Mutating a minibinder against a RelE/StbE family toxin

The target is a bacterial type II toxin-antitoxin mRNA interferase toxin of the RelE/StbE family, or a domain of it: MKISWTEAAISHVRAAYDYVAADNPAAAEEVLRRIFSAAEFLVQHPNLGRTERVEGTRELVITGTPFIVAYRTRGGGIEILAVLRGARKWPADL

The starting binder is a 93-residue miniprotein: MKIRIEDYDPKRLRSKKDIANAILFALGIASYLKSLEKYKGLRLVDGVIYAESEDRLRLRMELENDDVTGVASVVISKEGITYEIEKEERRKR

A model of the two together, with the target as the first chain:
Amino acid sequence: MKISWTEAAISHVRAAYDYVAADNPAAAEEVLRRIFSAAEFLVQHPNLGRTERVEGTRELVITGTPFIVAYRTRGGGIEILAVLRGARKWPADL
Amino acid sequence: MKIRIEDYDPKRLRSKKDIANAILFALGIASYLKSLEKYKGLRLVDGVIYAESEDRLRLRMELENDDVTGVASVVISKEGITYEIEKEERRKR
Repeated sequence: MKISWTEAAISHVRAAYDYVAADNPAAAEEVLRRIFSAAEFLVQHPNLGRTERVEGTRELVITGTPFIVAYRTRGGGIEILAVLRGARKWPADL
Repeated sequence: MKIRIEDYDPKRLRSKKDIANAILFALGIASYLKSLEKYKGLRLVDGVIYAESEDRLRLRMELENDDVTGVASVVISKEGITYEIEKEERRKR
């Protein structure tokens, strides 16, 4: 099963990494590891995330980080749509 | 992690962004894999970024530890980034 990441999600991962790395490069690598660990976990458990704001999508809090992953199932795989801080308001069109 | 680049692309600005994204995702994948019992101590043996086609960039990684050798790839295309473990073999011990 494949995991794909939209352009928006890629930008979010870069921003999260860069933000943390400014203070602590080792912590930034750990955040990245946890993001990818969560994505792989969703492959095994695609319905674990909660349906929250956008129909057809689910959200999962990334354990040990302030981030959530928004995703959907697509074509027998998982598509990661966004990686955002959990307290942020979700944009209507993302 | 040491990754060489074999693609020279006249649209270098786009290629530089895609290369940076591929490297970031390779770091994430490697960090995750090394956290798994089966892949503890995983090392990058060879890494290469190249243009697989006009619209696809591939970062191919040869990885190994004491027990396993394998190939993993990060692919960047118009559809985003995907990755997969392409091959895995047990080592003789």

The site comprises a target strand, Lys2 to Trp5, and helical surfaces spanning Glu7 to Tyr17 and Glu29 to Glu40. The binder meets it with its first helix and fourth strand. All structures here, and all verdicts on binding, are computed rather than measured. Each variant is made from and compared with the parent, the best design so far.

The binder's helix residue Leu27 rests on the target's Tyr17, Glu29 and Leu32, and its Tyr32 on the target's Ser37 and Glu40. With Leu27Met and Tyr32Arg, is binding tightened or loosened? Greatly loosened, by the look of the prediction, and the parent stays. The variant has no reliable docked structure, so its contacts are unknown. Flexible chains may fit less well than the branched leucine and flat ring they replace, but neither mutation can be singled out.

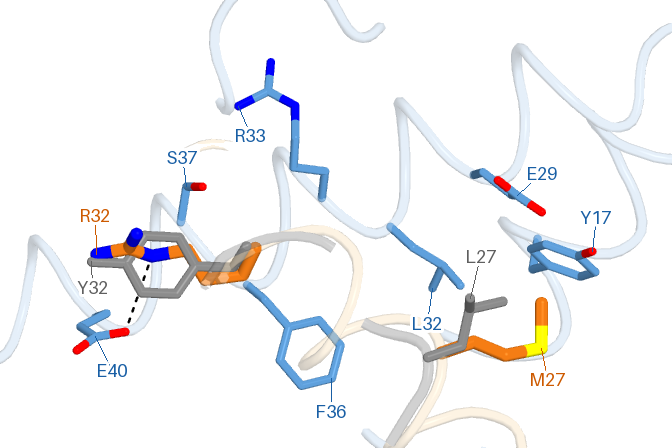
Tyr32Arg and Leu27Met near target residues including Tyr17, Leu32 and Glu40, with old side chains gray, new ones orange and the target's residues blue. Throughout, dashed lines are the polar contacts of just the one model drawn; the text follows the consensus of the predictions, so the two can differ.

In the same helix, Ala20 has no lasting contact, while Ser31 hydrogen-bonds to the target's Glu29 and touches its Arg33. Are Ala20Asp and Ser31Leu deleterious? No; they are predicted to be advantageous, and both enter the parent. Asp20 makes a backbone hydrogen bond with the target's Arg14. Leu31 gives up serine's hydrogen bond and lies against Glu29 and Arg33, plausibly covering their nonpolar stems. The binder's Tyr32 also gains the target's Phe36, while Leu27 leaves Tyr17 and Glu29. Either mutation could supply the benefit.

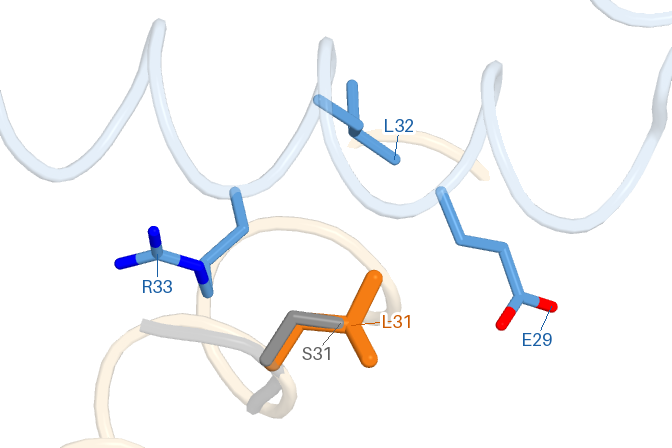
Ser31Leu with the target's Glu29, Leu32 and Arg33.

The parent's Asn21, in the helix, touches the target's Ile10. Its Ile81, in the strand, pairs backbone to backbone with the target's Trp5 and packs against Trp5 and Ile10. Are Asn21Asp and Ile81Val bad news for binding? Neither good nor bad, in the model, so the parent is retained. Asp21 keeps Ile10 and adds a salt bridge to the target's Arg14. The shorter Val81 keeps the backbone pairing and Ile10, but no longer packs on Trp5. A gain may offset a loss, or both may be small.

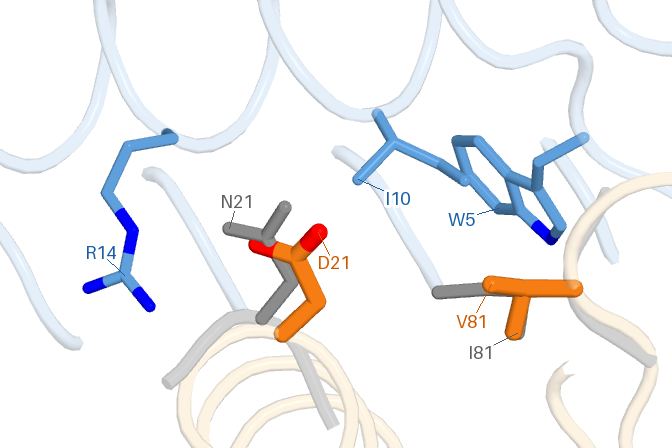
Ile81Val and Asn21Asp with the target's Trp5, Ile10 and Arg14.

The binder's Leu31 covers the target's Glu29 and Arg33, and Ile81 still sits on Trp5 and Ile10. How do Leu31Tyr and Ile81Val rate together? Harmful, most likely, and neither is kept. Tyr31 hydrogen-bonds to Glu29 and touches the target's Leu32 as well as Arg33, while Val81 again loses its packing on Trp5. The extra contacts do not explain the decline. Since valine was tolerated before, the bulky tyrosine is a reasonable suspect, although Asp21 may have masked a cost in that variant.

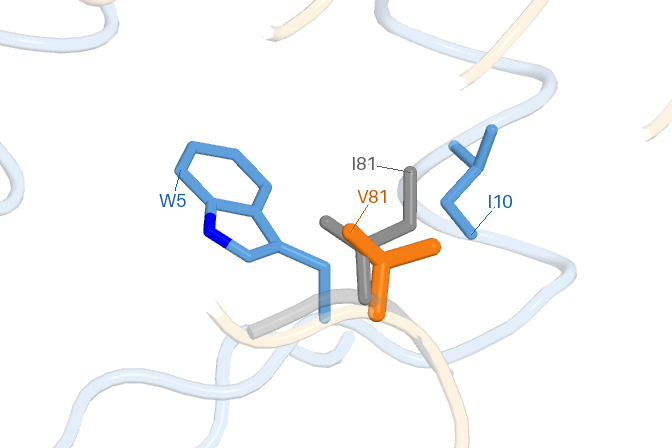
Ile81Val with the target's Trp5 and Ile10.

Lys92, in a loop at the binder's end, has no stable contact with the target. Does Lys92Gly tighten or loosen binding? Seemingly neither, as computed, and the parent stands. Glycine makes no contact either, so the lost charge and added flexibility probably matter little here.

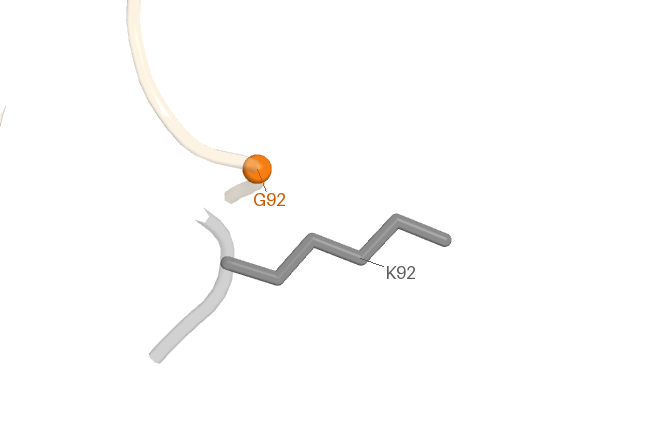
Lys92Gly, with no target residue near enough to draw.

The binder's Asn21 touches the target's Ile10, and a helical turn away Leu24 nestles among the target's Val13, Arg14, Tyr17 and Leu32. Are Asn21His and Leu24Thr deleterious? Yes, predicted binding falls, and both are discarded. His21 touches Ile10 and Arg14, and Leu27 regains Tyr17, but Thr24 reaches only Arg14 and Leu32. Threonine is short and less suited to a helix, so it may leave this patch underfilled, though histidine could share the blame.

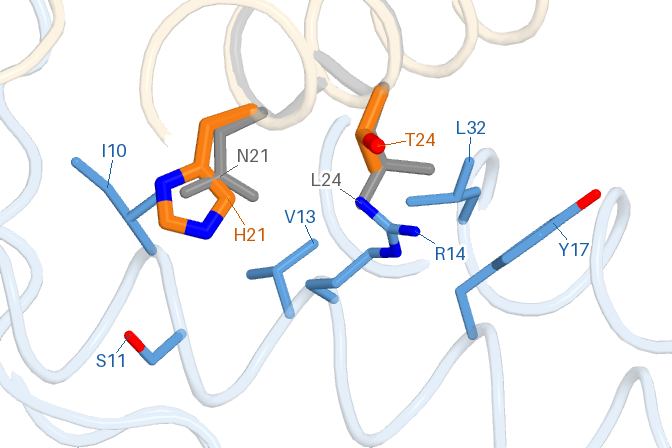
Leu24Thr and Asn21His among target residues including Ile10, Val13, Arg14 and Tyr17.

The binder's Phe25 projects from the helix against the target's Trp5, Ile10, Val13 and Phe36. Is Phe25Asn bad news? Yes, very bad news for predicted binding, and the parent keeps phenylalanine. No dependable complex emerges. This lone mutation points to Phe25 as an anchor: a small polar amide would neither fill the hydrophobic pocket nor readily find hydrogen-bond partners there.

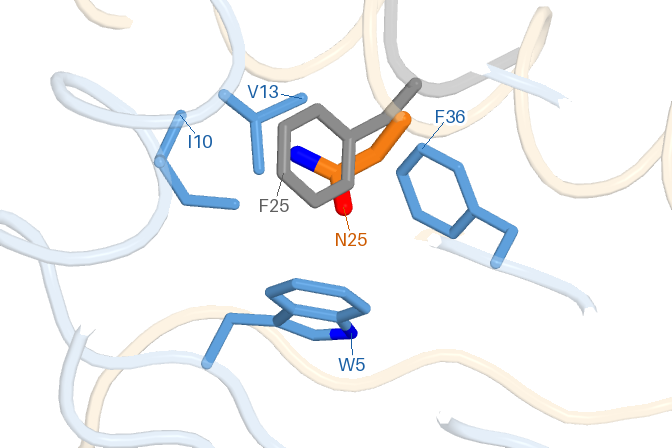
Phe25Asn with the target's Trp5, Ile10, Val13 and Phe36.

The binder's Ile81 lies on the target's Trp5 and Ile10 where the strands pair. How does Ile81Leu rate? Beneficial, most likely, and it joins the parent. Leu81 keeps the same backbone hydrogen bonding and packing partners, so the contacts alone do not explain the gain. Leucine branches farther from the backbone and may simply fit this surface more comfortably.

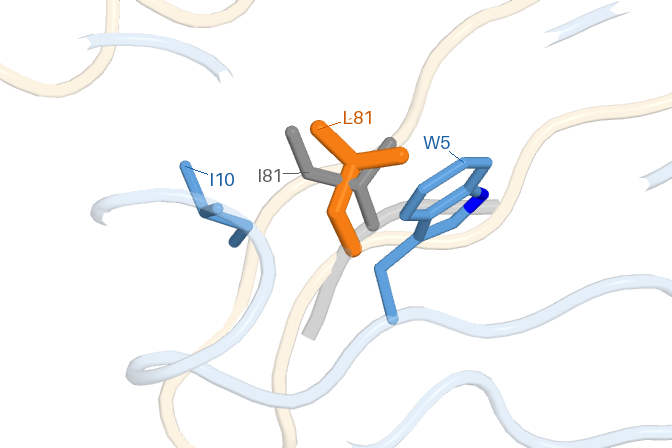
Ile81Leu with the target's Trp5 and Ile10.

The parent has Phe25 in the target's hydrophobic pocket and Leu31 on Glu29 and Arg33. With Phe25Asn and Leu31Ile, is binding tightened or loosened? Sharply loosened, the prediction suggests, and the variant is dropped. Once more its placement on the target is unresolved. Phe25Asn did as much by itself, so little can be learned about Ile31.

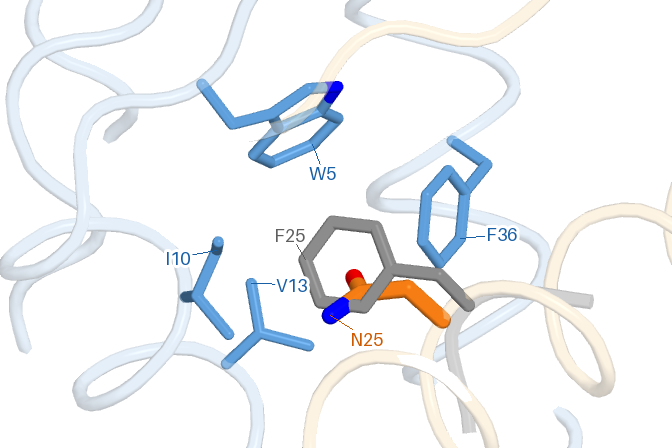
Phe25Asn beside the target's Trp5, Ile10, Val13 and Phe36.

The binder's Phe25 shares the target's Phe36 with Tyr32, which also touches Ser37 and Glu40. Are Phe25Val and Tyr32Leu deleterious? Yes, severely so in the model, and the parent is unchanged. Leu32 of the binder preserves tyrosine's partners, but Val25 retains only Phe36, losing Trp5, Ile10 and Val13. The emptied pocket is the likelier cause, suggesting that position 25 needs size as well as hydrophobicity.

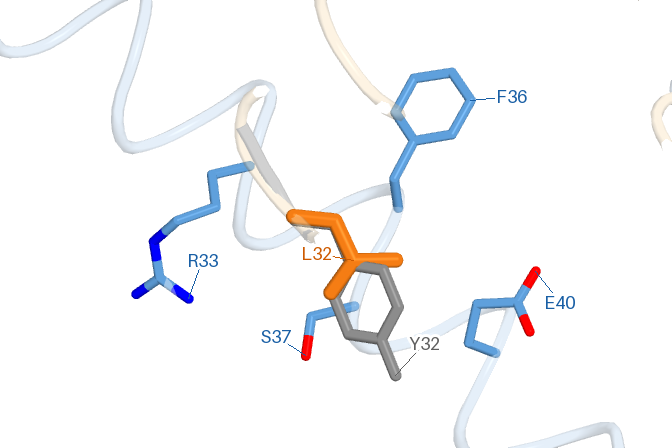
Tyr32Leu with the target's Arg33, Phe36, Ser37 and Glu40.

The binder's Leu31 rests on the target's Glu29 and Arg33, and Leu81 on Trp5 and Ile10. Are Leu31Gly and Leu81Asp bad news? Yes, predicted binding drops steeply, and both leucines stay. Gly31 only grazes Arg33, and Asp81 sits near the like charge of the target's Glu7. The strand seems to slip: the binder's Tyr83 takes over the backbone pairing with Trp5 and touches Ile10, leaving Ile3 and Phe36, while its Lys87 forms a salt bridge with Glu40. Lost hydrophobic cover, charge repulsion and a glycine-weakened helix could all contribute.

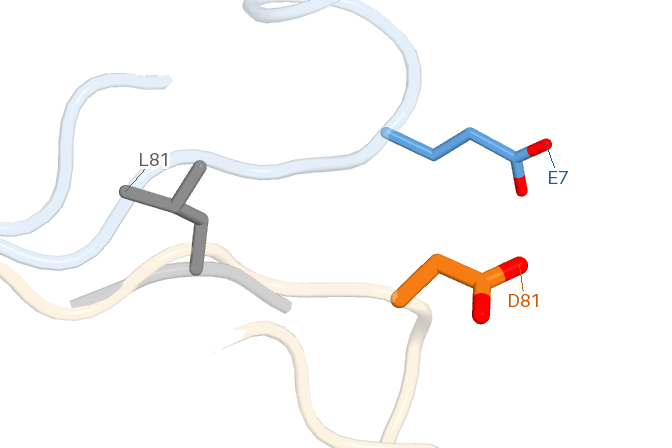
Leu81Asp with the target's Glu7, the old binder laid onto the new pose.

The parent's Leu24 touches the target's Val13, Arg14, Tyr17 and Leu32, and its Tyr32 touches Phe36, Ser37 and Glu40. How do Leu24Phe and Tyr32Asn rate? Harmful, most likely, so neither is adopted. Phe24 keeps leucine's partners, but Asn32 falls short of Glu40, and the binder's Tyr83 loses its packing on Ile3, Trp5 and Phe36. A larger ring at 24 might shift the binder, or a smaller residue at 32 might leave the strand less supported; the pair cannot distinguish these.

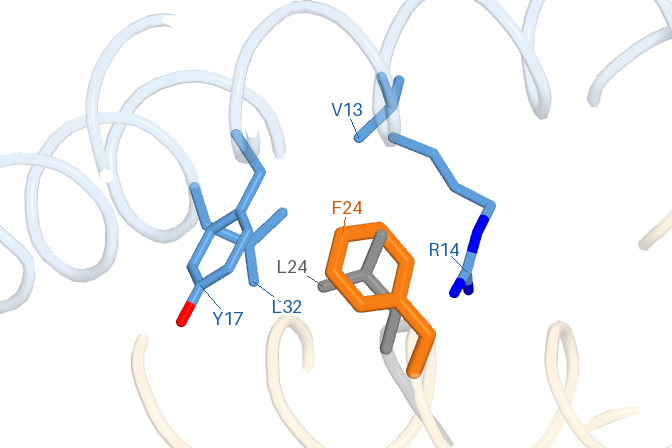
Leu24Phe with the target's Val13, Arg14, Tyr17 and Leu32.

Leu57, in the binder's second strand, makes no persistent contact with the target. Does Leu57Val tighten or loosen binding? Seemingly neither, by prediction, and the parent remains. Val57 is also off the interface, and valine generally suits a strand. A salt bridge appears elsewhere, between the binder's Arg14 and the target's Glu7, without evident benefit.

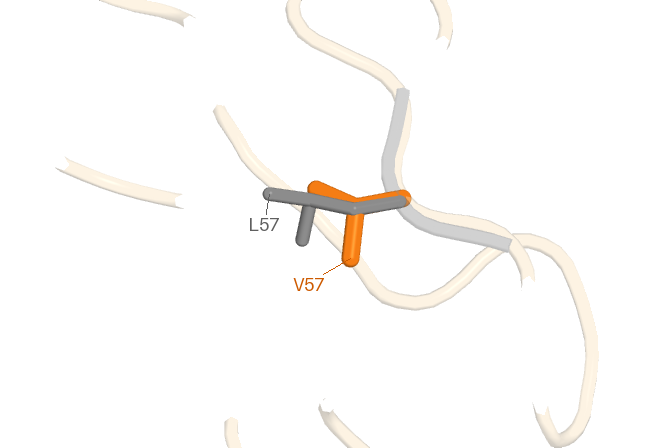
Leu57Val, with no target residue close enough to show.

The binder's Leu24 occupies the patch around the target's Val13 and Tyr17, while Leu81 covers Trp5 and Ile10. Are Leu24Lys and Leu81Tyr deleterious? No, they are computed to be about neutral, and are not carried forward. Lys24 keeps Arg14 and Tyr17, probably through its long nonpolar stem, but loses Val13 and Leu32. Tyr81 preserves leucine's contacts and extends to the target's Glu7. Among other shifts, the binder's Asp20 loses its hydrogen bond and Leu31 gains the target's Leu32. Gains and losses may cancel, but neither position strictly requires leucine.

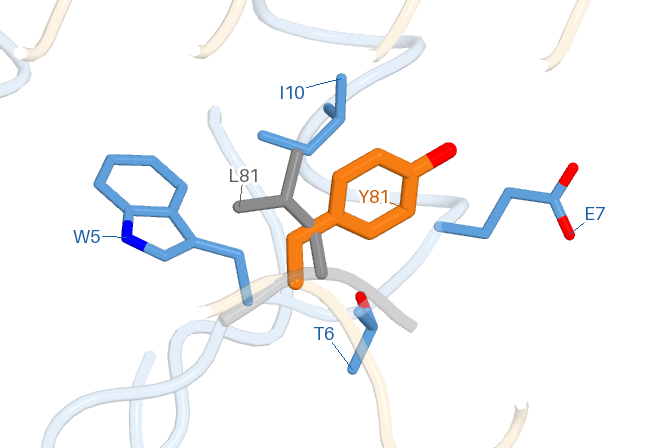
Leu81Tyr with the target's Trp5, Thr6, Glu7 and Ile10.

The parent's Asp20 has a backbone hydrogen bond with the target's Arg14, and Phe25 fills the pocket beside Trp5. Are Asp20Ile and Phe25Leu bad news? Yes, very bad by prediction, and both are rejected. The binder finds no trustworthy position on the target. Even leucine may be too small or wrongly shaped to replace the ring, in keeping with the other variants at 25, though Ile20 may contribute.

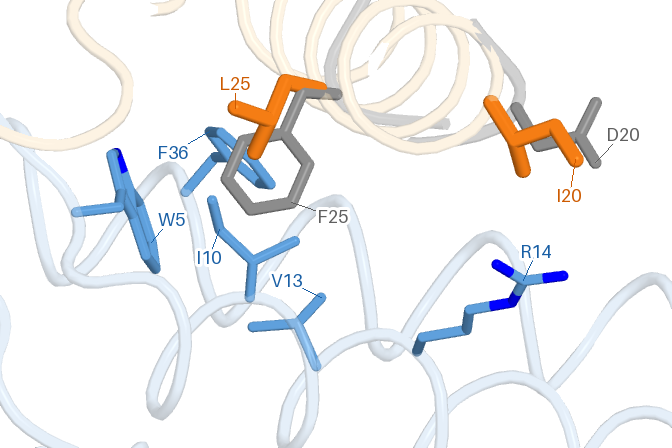
Phe25Leu and Asp20Ile with the target's Trp5, Ile10, Val13, Arg14 and Phe36.

Ile49, in the binder's first strand, and Arg90, in its fourth, have no steady hold on the target. How do Ile49Val and Arg90Glu rate? Beneficial, most likely, and both pass into the parent. Neither new residue engages the target, and Tyr83 actually loses its packing on Ile3 and Trp5, so the contacts offer no explanation. Altered internal packing or surface charge in the binder might be responsible.

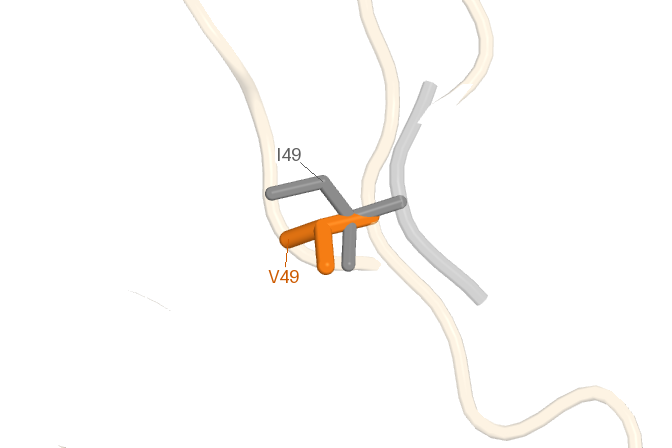
Ile49Val, with no target residue within drawing range.

Arg12, in a binder loop, and Ala72, in its third strand, also lack lasting target contacts. With Arg12Ser and Ala72Ile, is binding tightened or loosened? Tightened, by the look of the prediction, and both are kept. The new residues stay off the interface, leaving the gain unexplained by contacts. Isoleucine favors strands more than alanine does and might steady the fold, but its effect is not separated from that of serine.

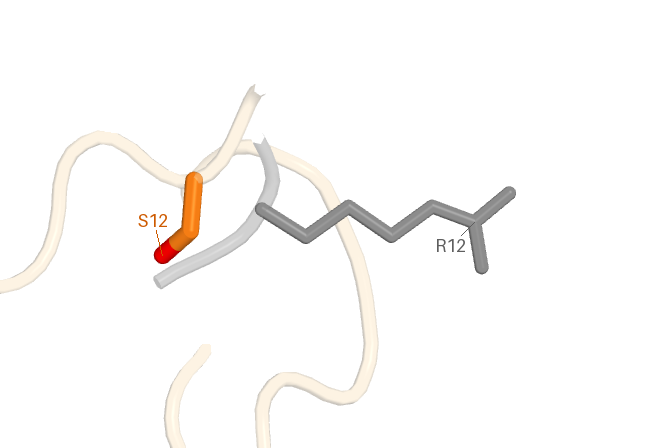
Arg12Ser, with no target residue near enough to appear.

This variant is the best overall, with a confidently modelled interface and far better predicted binding than the start. It carries Arg12Ser, Ala20Asp, Ser31Leu, Ile49Val, Ala72Ile, Ile81Leu and Arg90Glu: MKIRIEDYDPKSLRSKKDIDNAILFALGIALYLKSLEKYKGLRLVDGVVYAESEDRLRLRMELENDDVTGVISVVISKEGLTYEIEKEEERKR

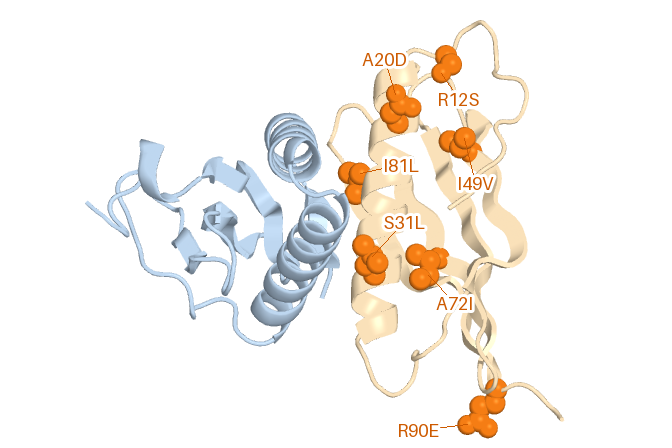
The final complex, with the target pale blue, the binder pale orange and side chains that differ from the start as orange spheres.

The predictions favor a binder that lays a hydrophobic helix face on this target and pairs a strand with it at Trp5. The clearest preference is phenylalanine at binder position 25, against the target's Trp5, Ile10, Val13 and Phe36. Leucine does best among the residues tried at 81, on Trp5 and Ile10, although variants with valine or tyrosine hold their own. Leucine also suits 24, near Val13 and Tyr17, and 31, across Glu29 and Arg33. The binder's Tyr32 and Tyr83 both meet Phe36 and Glu40, while Asp20 and Asn21 offer polar contacts to Arg14. The remaining packing comes from binder residues Leu27, Ile29 and Thr82; of these and Tyr83, only Leu27 is ever varied.

Above all, the predictions argue against shrinking Phe25 or making it polar. With less certainty, since the mutations come in pairs, they disfavor aspartate at 81 near the target's Glu7, glycine or tyrosine at 31, threonine at 24 and replacing Tyr32. An added salt bridge or hydrogen bond does not ensure better predicted binding, while mutations away from the interface can improve it.